Tuning a nanobody against a DUF3253 domain

The starting design is a nanobody of 120 residues, modelled against a DUF3253 domain-containing protein from Pseudomonadota. It sits across a helix of the target and the strands beside it.

Target sequence: MSDAKLSRVVEAIEAYFARHPDAADSAEGIASWWLAGAGIEARADEVRNALAILAERGTVVARRMPDGRLIYVRGPRRRDMH

Starting design: EVQLVESGGGVVQPGGSLRLSCAASGFTLIYFEMSWVRQAPGKGPEWVSSIEPIFGDIYYADSVKGRFTISRDNSKNTLYLQMNSLRPEDTALYYCARENLARPGDWIKSSQGTLVTVSS

Modelled complex:
């Protein structure tokens, strides 16, 4: 995945969370619903690369469900961490 | 570059205590699920304990509940495992590991670990 495409996916996920702060989905759901709705074509593995970057920044957090699936939610805002 | 460096292992008698440390660099520790895993000689890896990102919900393998305590110090970017009431079956090479969000299930761990030997 090119650096430009990676940046587009990162920014699109950030924008989606800005509009839908309570949103939660798998990497597959983000690819199929969030990004496709924004006109961005990305595979789940490309979405995972972007999510890993966003998690390094604290923008996104992965929740592990009891069945082992990862669901991605918005990272907490600084004031929410107290 | 993501790095994890374990320390604090050693030789201890049954019933003794050790505190393991895992110094993390290249990432902010509280943003990821972190785990302790151990591998006894001739055996496969065994999950020991995990702490969830941010909110810090904690989980233990049944074999260590009540004896081991996972914790972290965010100011030092360091994960800990306090091991009390050690038994010979706790003898193993101990690793800390970070979840890998790019390749789920393929945890990021150091190449070294820290050795714990429990023997009389």
């Amino acid at each position: 995945m090119s650096d430009a495409k990676l940046s587009r996916v990162v920014e699109a996920i950030e924008a989606y969370f800005a509009r839908h702060p309570d949103a939660a989905d798998s990497a597959e759901g983000i690819a199929s619903w969030w990004l496709a709705g924004a006109g961005i074509e990305a595979r789940a593995d490309e979405v995972r690369n972007a999510l890993a970057i966003l998690a390094e920044r604290g923008t996104v957090v992965a929740r592990r469900m009891p069945d082992g699936r990862l669901i991605y939610v918005r990272g907490p805002r600084r004031r929410d961490m107290h | 570059e993501v790095q994890l460096v374990e320390s604090g292992g050693g030789v201890v008698q049954p019933g003794g205590s050790l505190r393991l440390s895992c110094a993390a660099s290249g990432f902010t520790l509280i943003y990821f699920e972190m785990s302790w895993v151990r591998q006894a000689p001739g055996k496969g890896p065994e999950w020991v304990s995990s702490i969830e990102p941010i909110f810090g919900d904690i989980y233990y393998a049944d074999s260590v509940k009540g004896r081991f305590t996972i914790s972290r110090d965010n100011s030092k970017n360091t994960l800990y495992l306090q091991m009390n009431s050690l038994r010979p079956e706790d003898t193993a090479l101990y690793y800390c590991a970070r979840e890998n969000l790019a390749r789920p299930g393929d945890w990021i761990k150091s190449s070294q670990g820290t050795l714990v030997t429990v023997s009389s």

Residues are numbered sequentially along each chain, not by an antibody scheme. All structures and outcomes here are computed estimates of how well the proteins fit, untested by experiment.

Along the helix and the loop after it, the binder's Phe32 rests on target Ala55 and Glu56, and its Tyr31 on Arg57 and Gly58. Binder Pro53 meets target Val61, and binder Ile54 meets Pro76. In the nanobody's third loop, Leu101 lies against target Ala52, Ala62 and Tyr72, and Pro104 against Arg48 and Leu70. Salt bridges join binder Glu33 to target Arg64 and binder Arg98 to target Glu56. Each step mutates the working design, meaning the best binder so far, and is compared with it.

The first step puts isoleucine in place of Phe27, and predicted affinity decreases. The phenylalanine only grazes target Glu56, yet the variant cannot be placed reliably on the target. The ring may help shape the binder's first loop, and it stays.

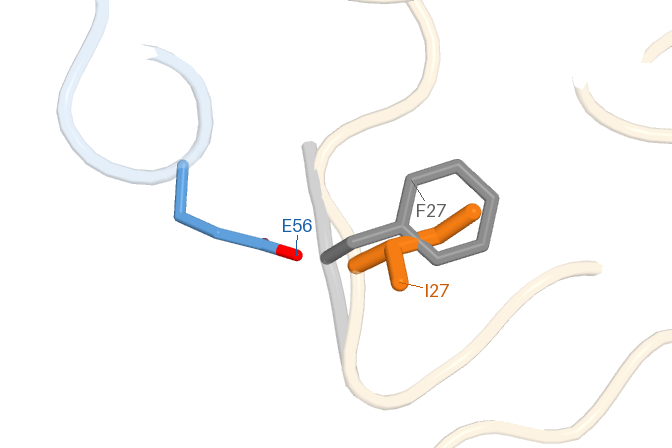
Isoleucine (orange) in place of Phe27 (gray), overlaid on the earlier pose beside target Glu56 (blue). These views use one predicted model apiece and draw its polar contacts as dashes; the description keeps to bonds found in a majority of the models.

Glycine in place of Ala102 comes out behind in the prediction. The alanine lightly brushes target Arg48, Asn49 and Ala52, and without it the binding position is uncertain. Glycine removes a methyl group and frees the backbone, which may loosen the loop.

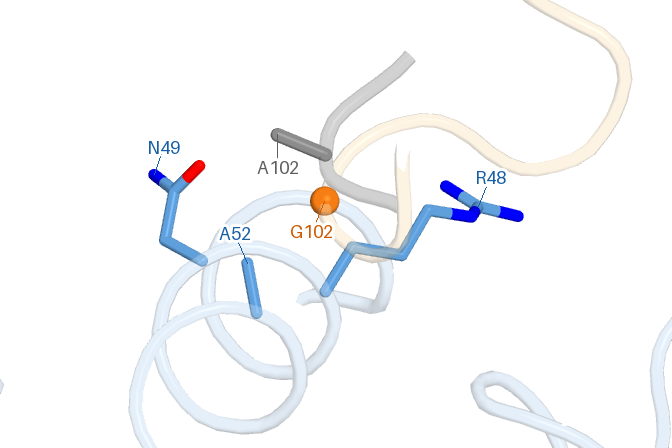
Glycine in place of Ala102, overlaid on the earlier pose with target Arg48, Asn49 and Ala52.

Tyrosine in place of Arg98 is predicted to be damaging. Arginine pairs with the negative charge of target Glu56, which a neutral tyrosine cannot do. Losing that salt bridge probably explains why no convincing complex emerges.

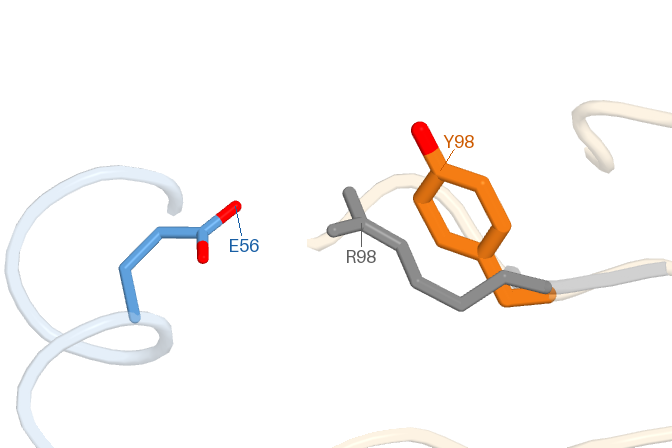
Tyrosine in place of Arg98, overlaid on the earlier pose with target Glu56.

With glutamate in place of Ala102, predicted affinity decreases sharply. Target Arg48 is near enough to suggest a charge partner, but the model finds no dependable arrangement. A longer, charged side chain may be hard to accommodate so close to the helix.

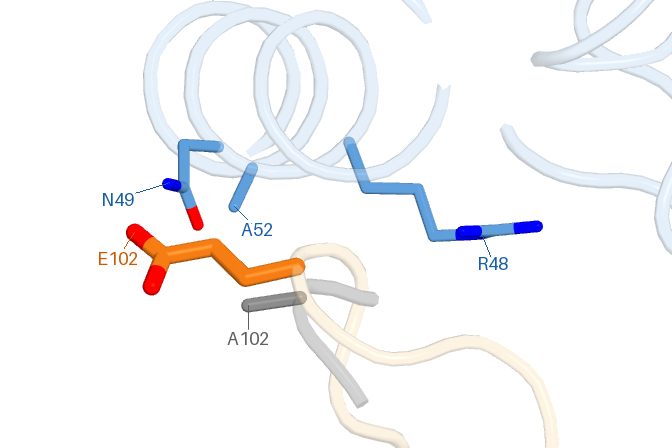
Glutamate in place of Ala102, set on the earlier pose near target Arg48, Asn49 and Ala52.

Tryptophan in place of Leu101 has a negative predicted effect. Leucine fits among target Ala52, Ala62 and Tyr72, where helix meets strands. The variant's placement is unresolved, plausibly because the double ring is too bulky for that space.

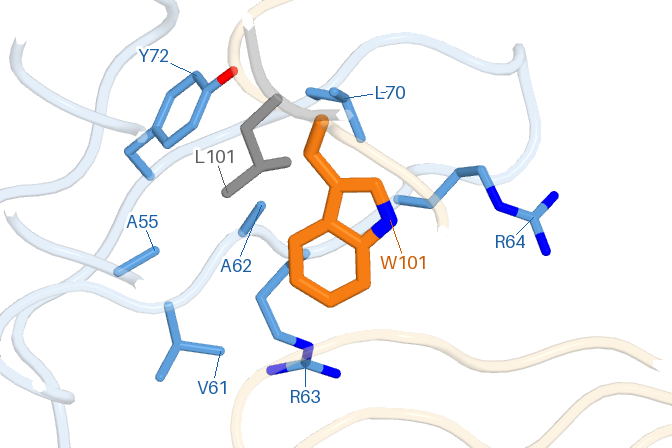
Tryptophan in place of Leu101, set on the earlier pose among target residues including Ala55, Ala62, Leu70 and Tyr72.

Methionine in place of Glu99 comes out behind in the prediction. Here the glutamate makes only glancing contact with target Ala62 and Leu70, and the variant has no trustworthy position. These contacts do not explain the loss.

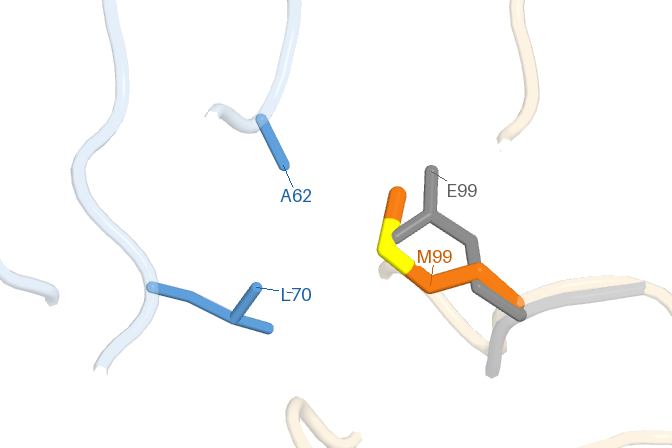
Methionine in place of Glu99, overlaid on the earlier pose with target Ala62 and Leu70.

Aspartate in place of both Phe32 and Glu52 is predicted to be severely damaging. Binder Phe32 covers target Ala55 and Glu56, while binder Glu52 scarcely reaches target Arg63, and the double mutant has no clear binding mode. Trading a ring for a negative charge beside Glu56 is a likely cause, though the two mutations cannot be separated.

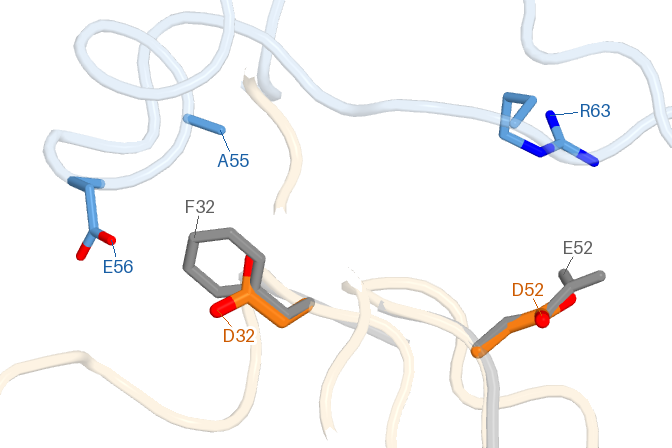
Aspartates in place of Phe32 and Glu52, set on the earlier pose with target Ala55, Glu56 and Arg63.

Serine in place of Ile54 makes predicted affinity decrease steeply. Isoleucine offers a nonpolar surface to the ring of target Pro76. A small, polar serine presumably cannot supply that packing, and the model no longer settles on a placement.

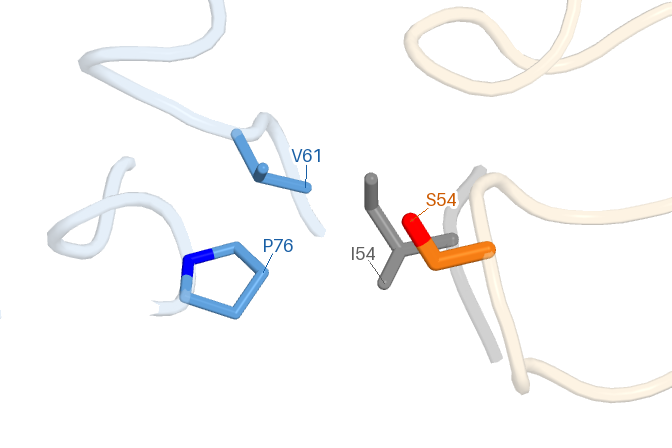
Serine in place of Ile54, overlaid on the earlier pose with target Val61 and Pro76.

For aspartate in place of Tyr31, the predicted effect is negative. Tyrosine lies over target Arg57 and Gly58, whereas the variant docks uncertainly. Although aspartate could in principle pair with the arginine, a broad ring seems more useful against the backbone that a glycine leaves exposed.

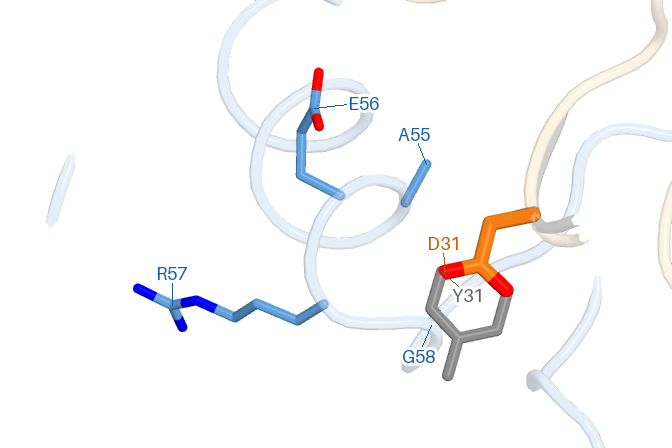
Aspartate in place of Tyr31, set on the earlier pose along target Ala55 to Gly58.

Glutamine in place of Pro53 is predicted to be damaging. Proline presses on target Val61 and restricts its own loop. A flexible, polar glutamine may give up both benefits, and its complex is poorly defined. The working design is still the starting sequence.

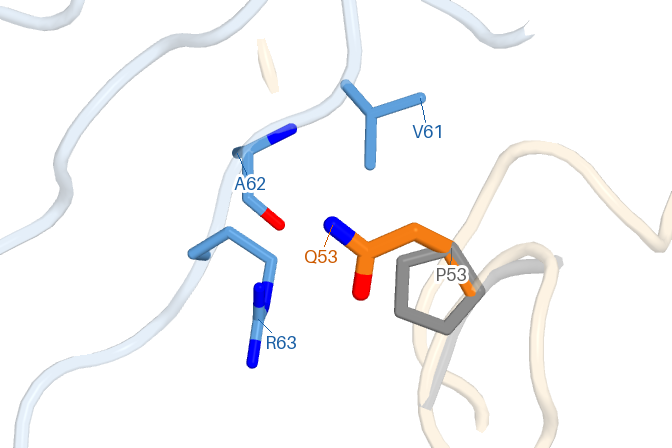
Glutamine in place of Pro53, overlaid on the earlier pose with target Val61, Ala62 and Arg63.

With leucine in place of Ile30 and phenylalanine in place of Ile54, predicted affinity increases. Binder Ile30 skims target Met81, and Leu30 has no lasting contact. Phe54 keeps the packing against target Pro76 and also reaches Val61. Wider nonpolar coverage is a reasonable explanation, but neither mutation is tested alone. Both enter the working design.

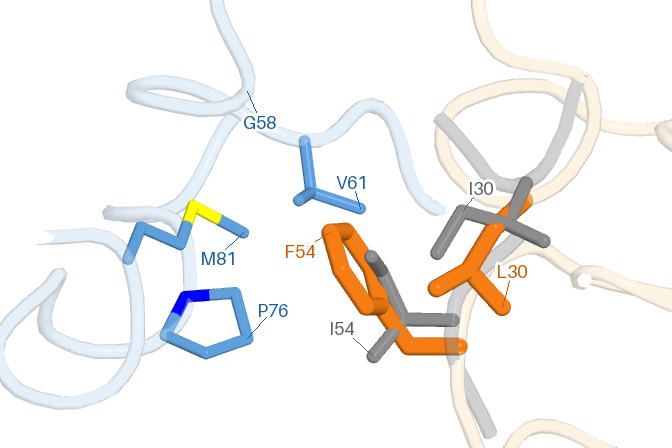
Phenylalanine in place of Ile54 and leucine in place of Ile30, with target Gly58, Val61, Pro76 and Met81.

Tyrosine in place of Phe55 comes out ahead in the prediction and is carried forward. Neither ring touches the target consistently, so the contacts offer no reason. The added hydroxyl may simply suit a position open to water.

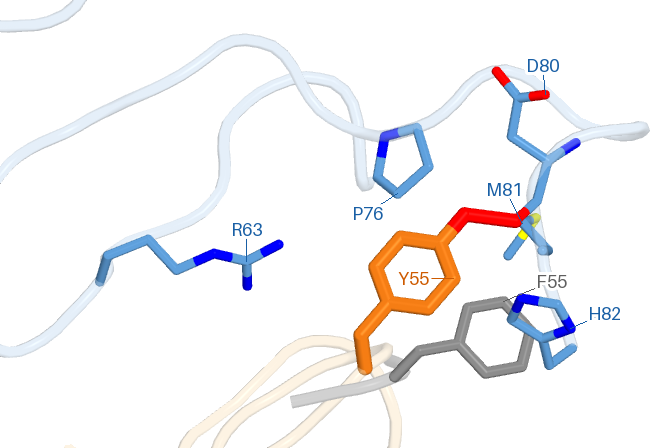
Tyrosine in place of Phe55, with target Arg63, Pro76, Asp80, Met81 and His82.

Glycine in place of Glu99, together with tryptophan in place of Ala102, has a strongly negative predicted effect. In the current working design, Glu99 forms a salt bridge with target Arg64. Glycine removes that charge, and tryptophan may crowd the helix that alanine only brushes. Either could account for the lack of a credible complex, and neither is kept.

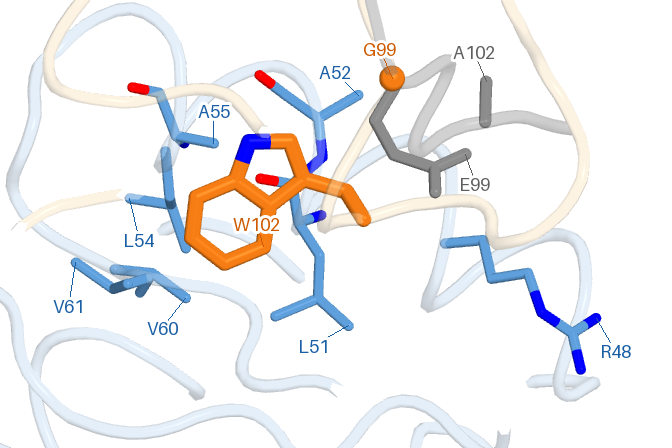
Tryptophan in place of Ala102 and glycine in place of Glu99, set on the earlier pose with target residues including Arg48, Leu51, Ala52 and Ala55.

Valine in place of Leu101 is predicted to be advantageous. Where leucine touches target Ala52, Ala62 and Tyr72, valine sits against Leu51 and Ala52, both on the helix. Together with the tryptophan result, this suggests a site suited to a compact nonpolar group. Val101 joins the working design.

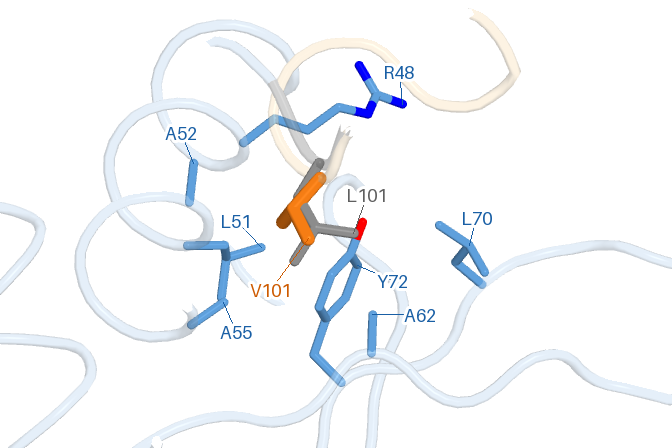
Valine in place of Leu101, among target residues including Leu51, Ala52, Ala62 and Tyr72.

Asparagine in place of Phe27, combined with tryptophan in place of Pro53, comes out far behind in the prediction. Asn27 gains packing and a hydrogen bond with target Glu56. Trp53, however, holds no stable contact, whereas proline meets target Val61 and by now makes a backbone hydrogen bond to Arg63.

Other contacts shift too. Binder Tyr31 leaves target Arg57 for Val61 and Pro76, and binder Tyr55 picks up Arg63. Binder Phe54 loses target Met81, and the bridge from binder Glu99 to Arg64 breaks. One new hydrogen bond apparently cannot pay for this rearrangement, whichever mutation drives it, and the pair is dropped.

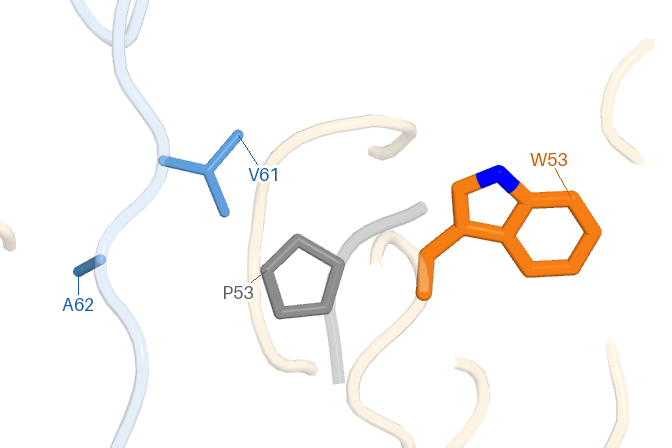
Tryptophan in place of Pro53, with target Val61 and Ala62.

With arginine in place of Phe32, predicted affinity decreases greatly. The ring's contact with target Ala55 and Glu56 gives way to an undetermined binding position, despite the prospect of a charge pair. Since the variant carrying aspartate here also fares badly, the site probably needs nonpolar packing more than either charge. Phe32 stays.

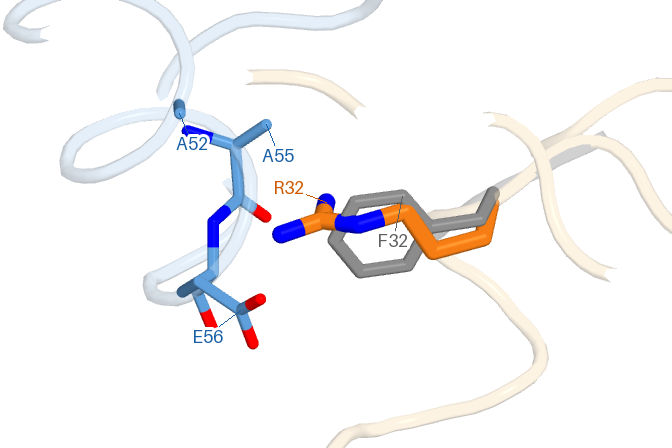
Arginine in place of Phe32, overlaid on the earlier pose with target Ala52, Ala55 and Glu56.

The best design overall carries Leu30, Phe54, Tyr55 and Val101, and it comes out far ahead of the start in the prediction, with a confidently modelled interface.

Final design: EVQLVESGGGVVQPGGSLRLSCAASGFTLLYFEMSWVRQAPGKGPEWVSSIEPFYGDIYYADSVKGRFTISRDNSKNTLYLQMNSLRPEDTALYYCARENVARPGDWIKSSQGTLVTVSS

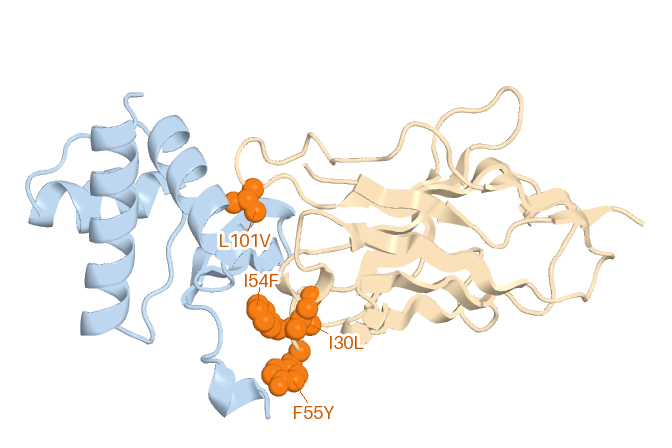
The final complex, with the target pale blue, the binder pale orange and the side chains that differ from the start as orange spheres.

Against this target, the predictions favor close packing supported by matched charges. Aromatic rings at binder positions 31 and 32 cover target Ala55 to Gly58. Binder Pro53 holds the strand at Val61 and Arg63, and a large nonpolar residue at 54 spans target Val61, Pro76 and Met81. A compact valine at 101 meets the helix, while binder Pro104 rests on target Arg48 and Leu70. Binder Arg98 pairs with target Glu56, and binder Glu33 and Glu99 with Arg64, although Glu33 and Pro104 are never varied.

The predictions also favor phenylalanine at binder position 27, tyrosine at 55 and alanine at 102, even though these make little direct contact. They argue against replacing the packing residues with polar or charged ones, removing the salt bridges, adding bulk at 101 or 102, and introducing a charge merely because an opposite one lies nearby.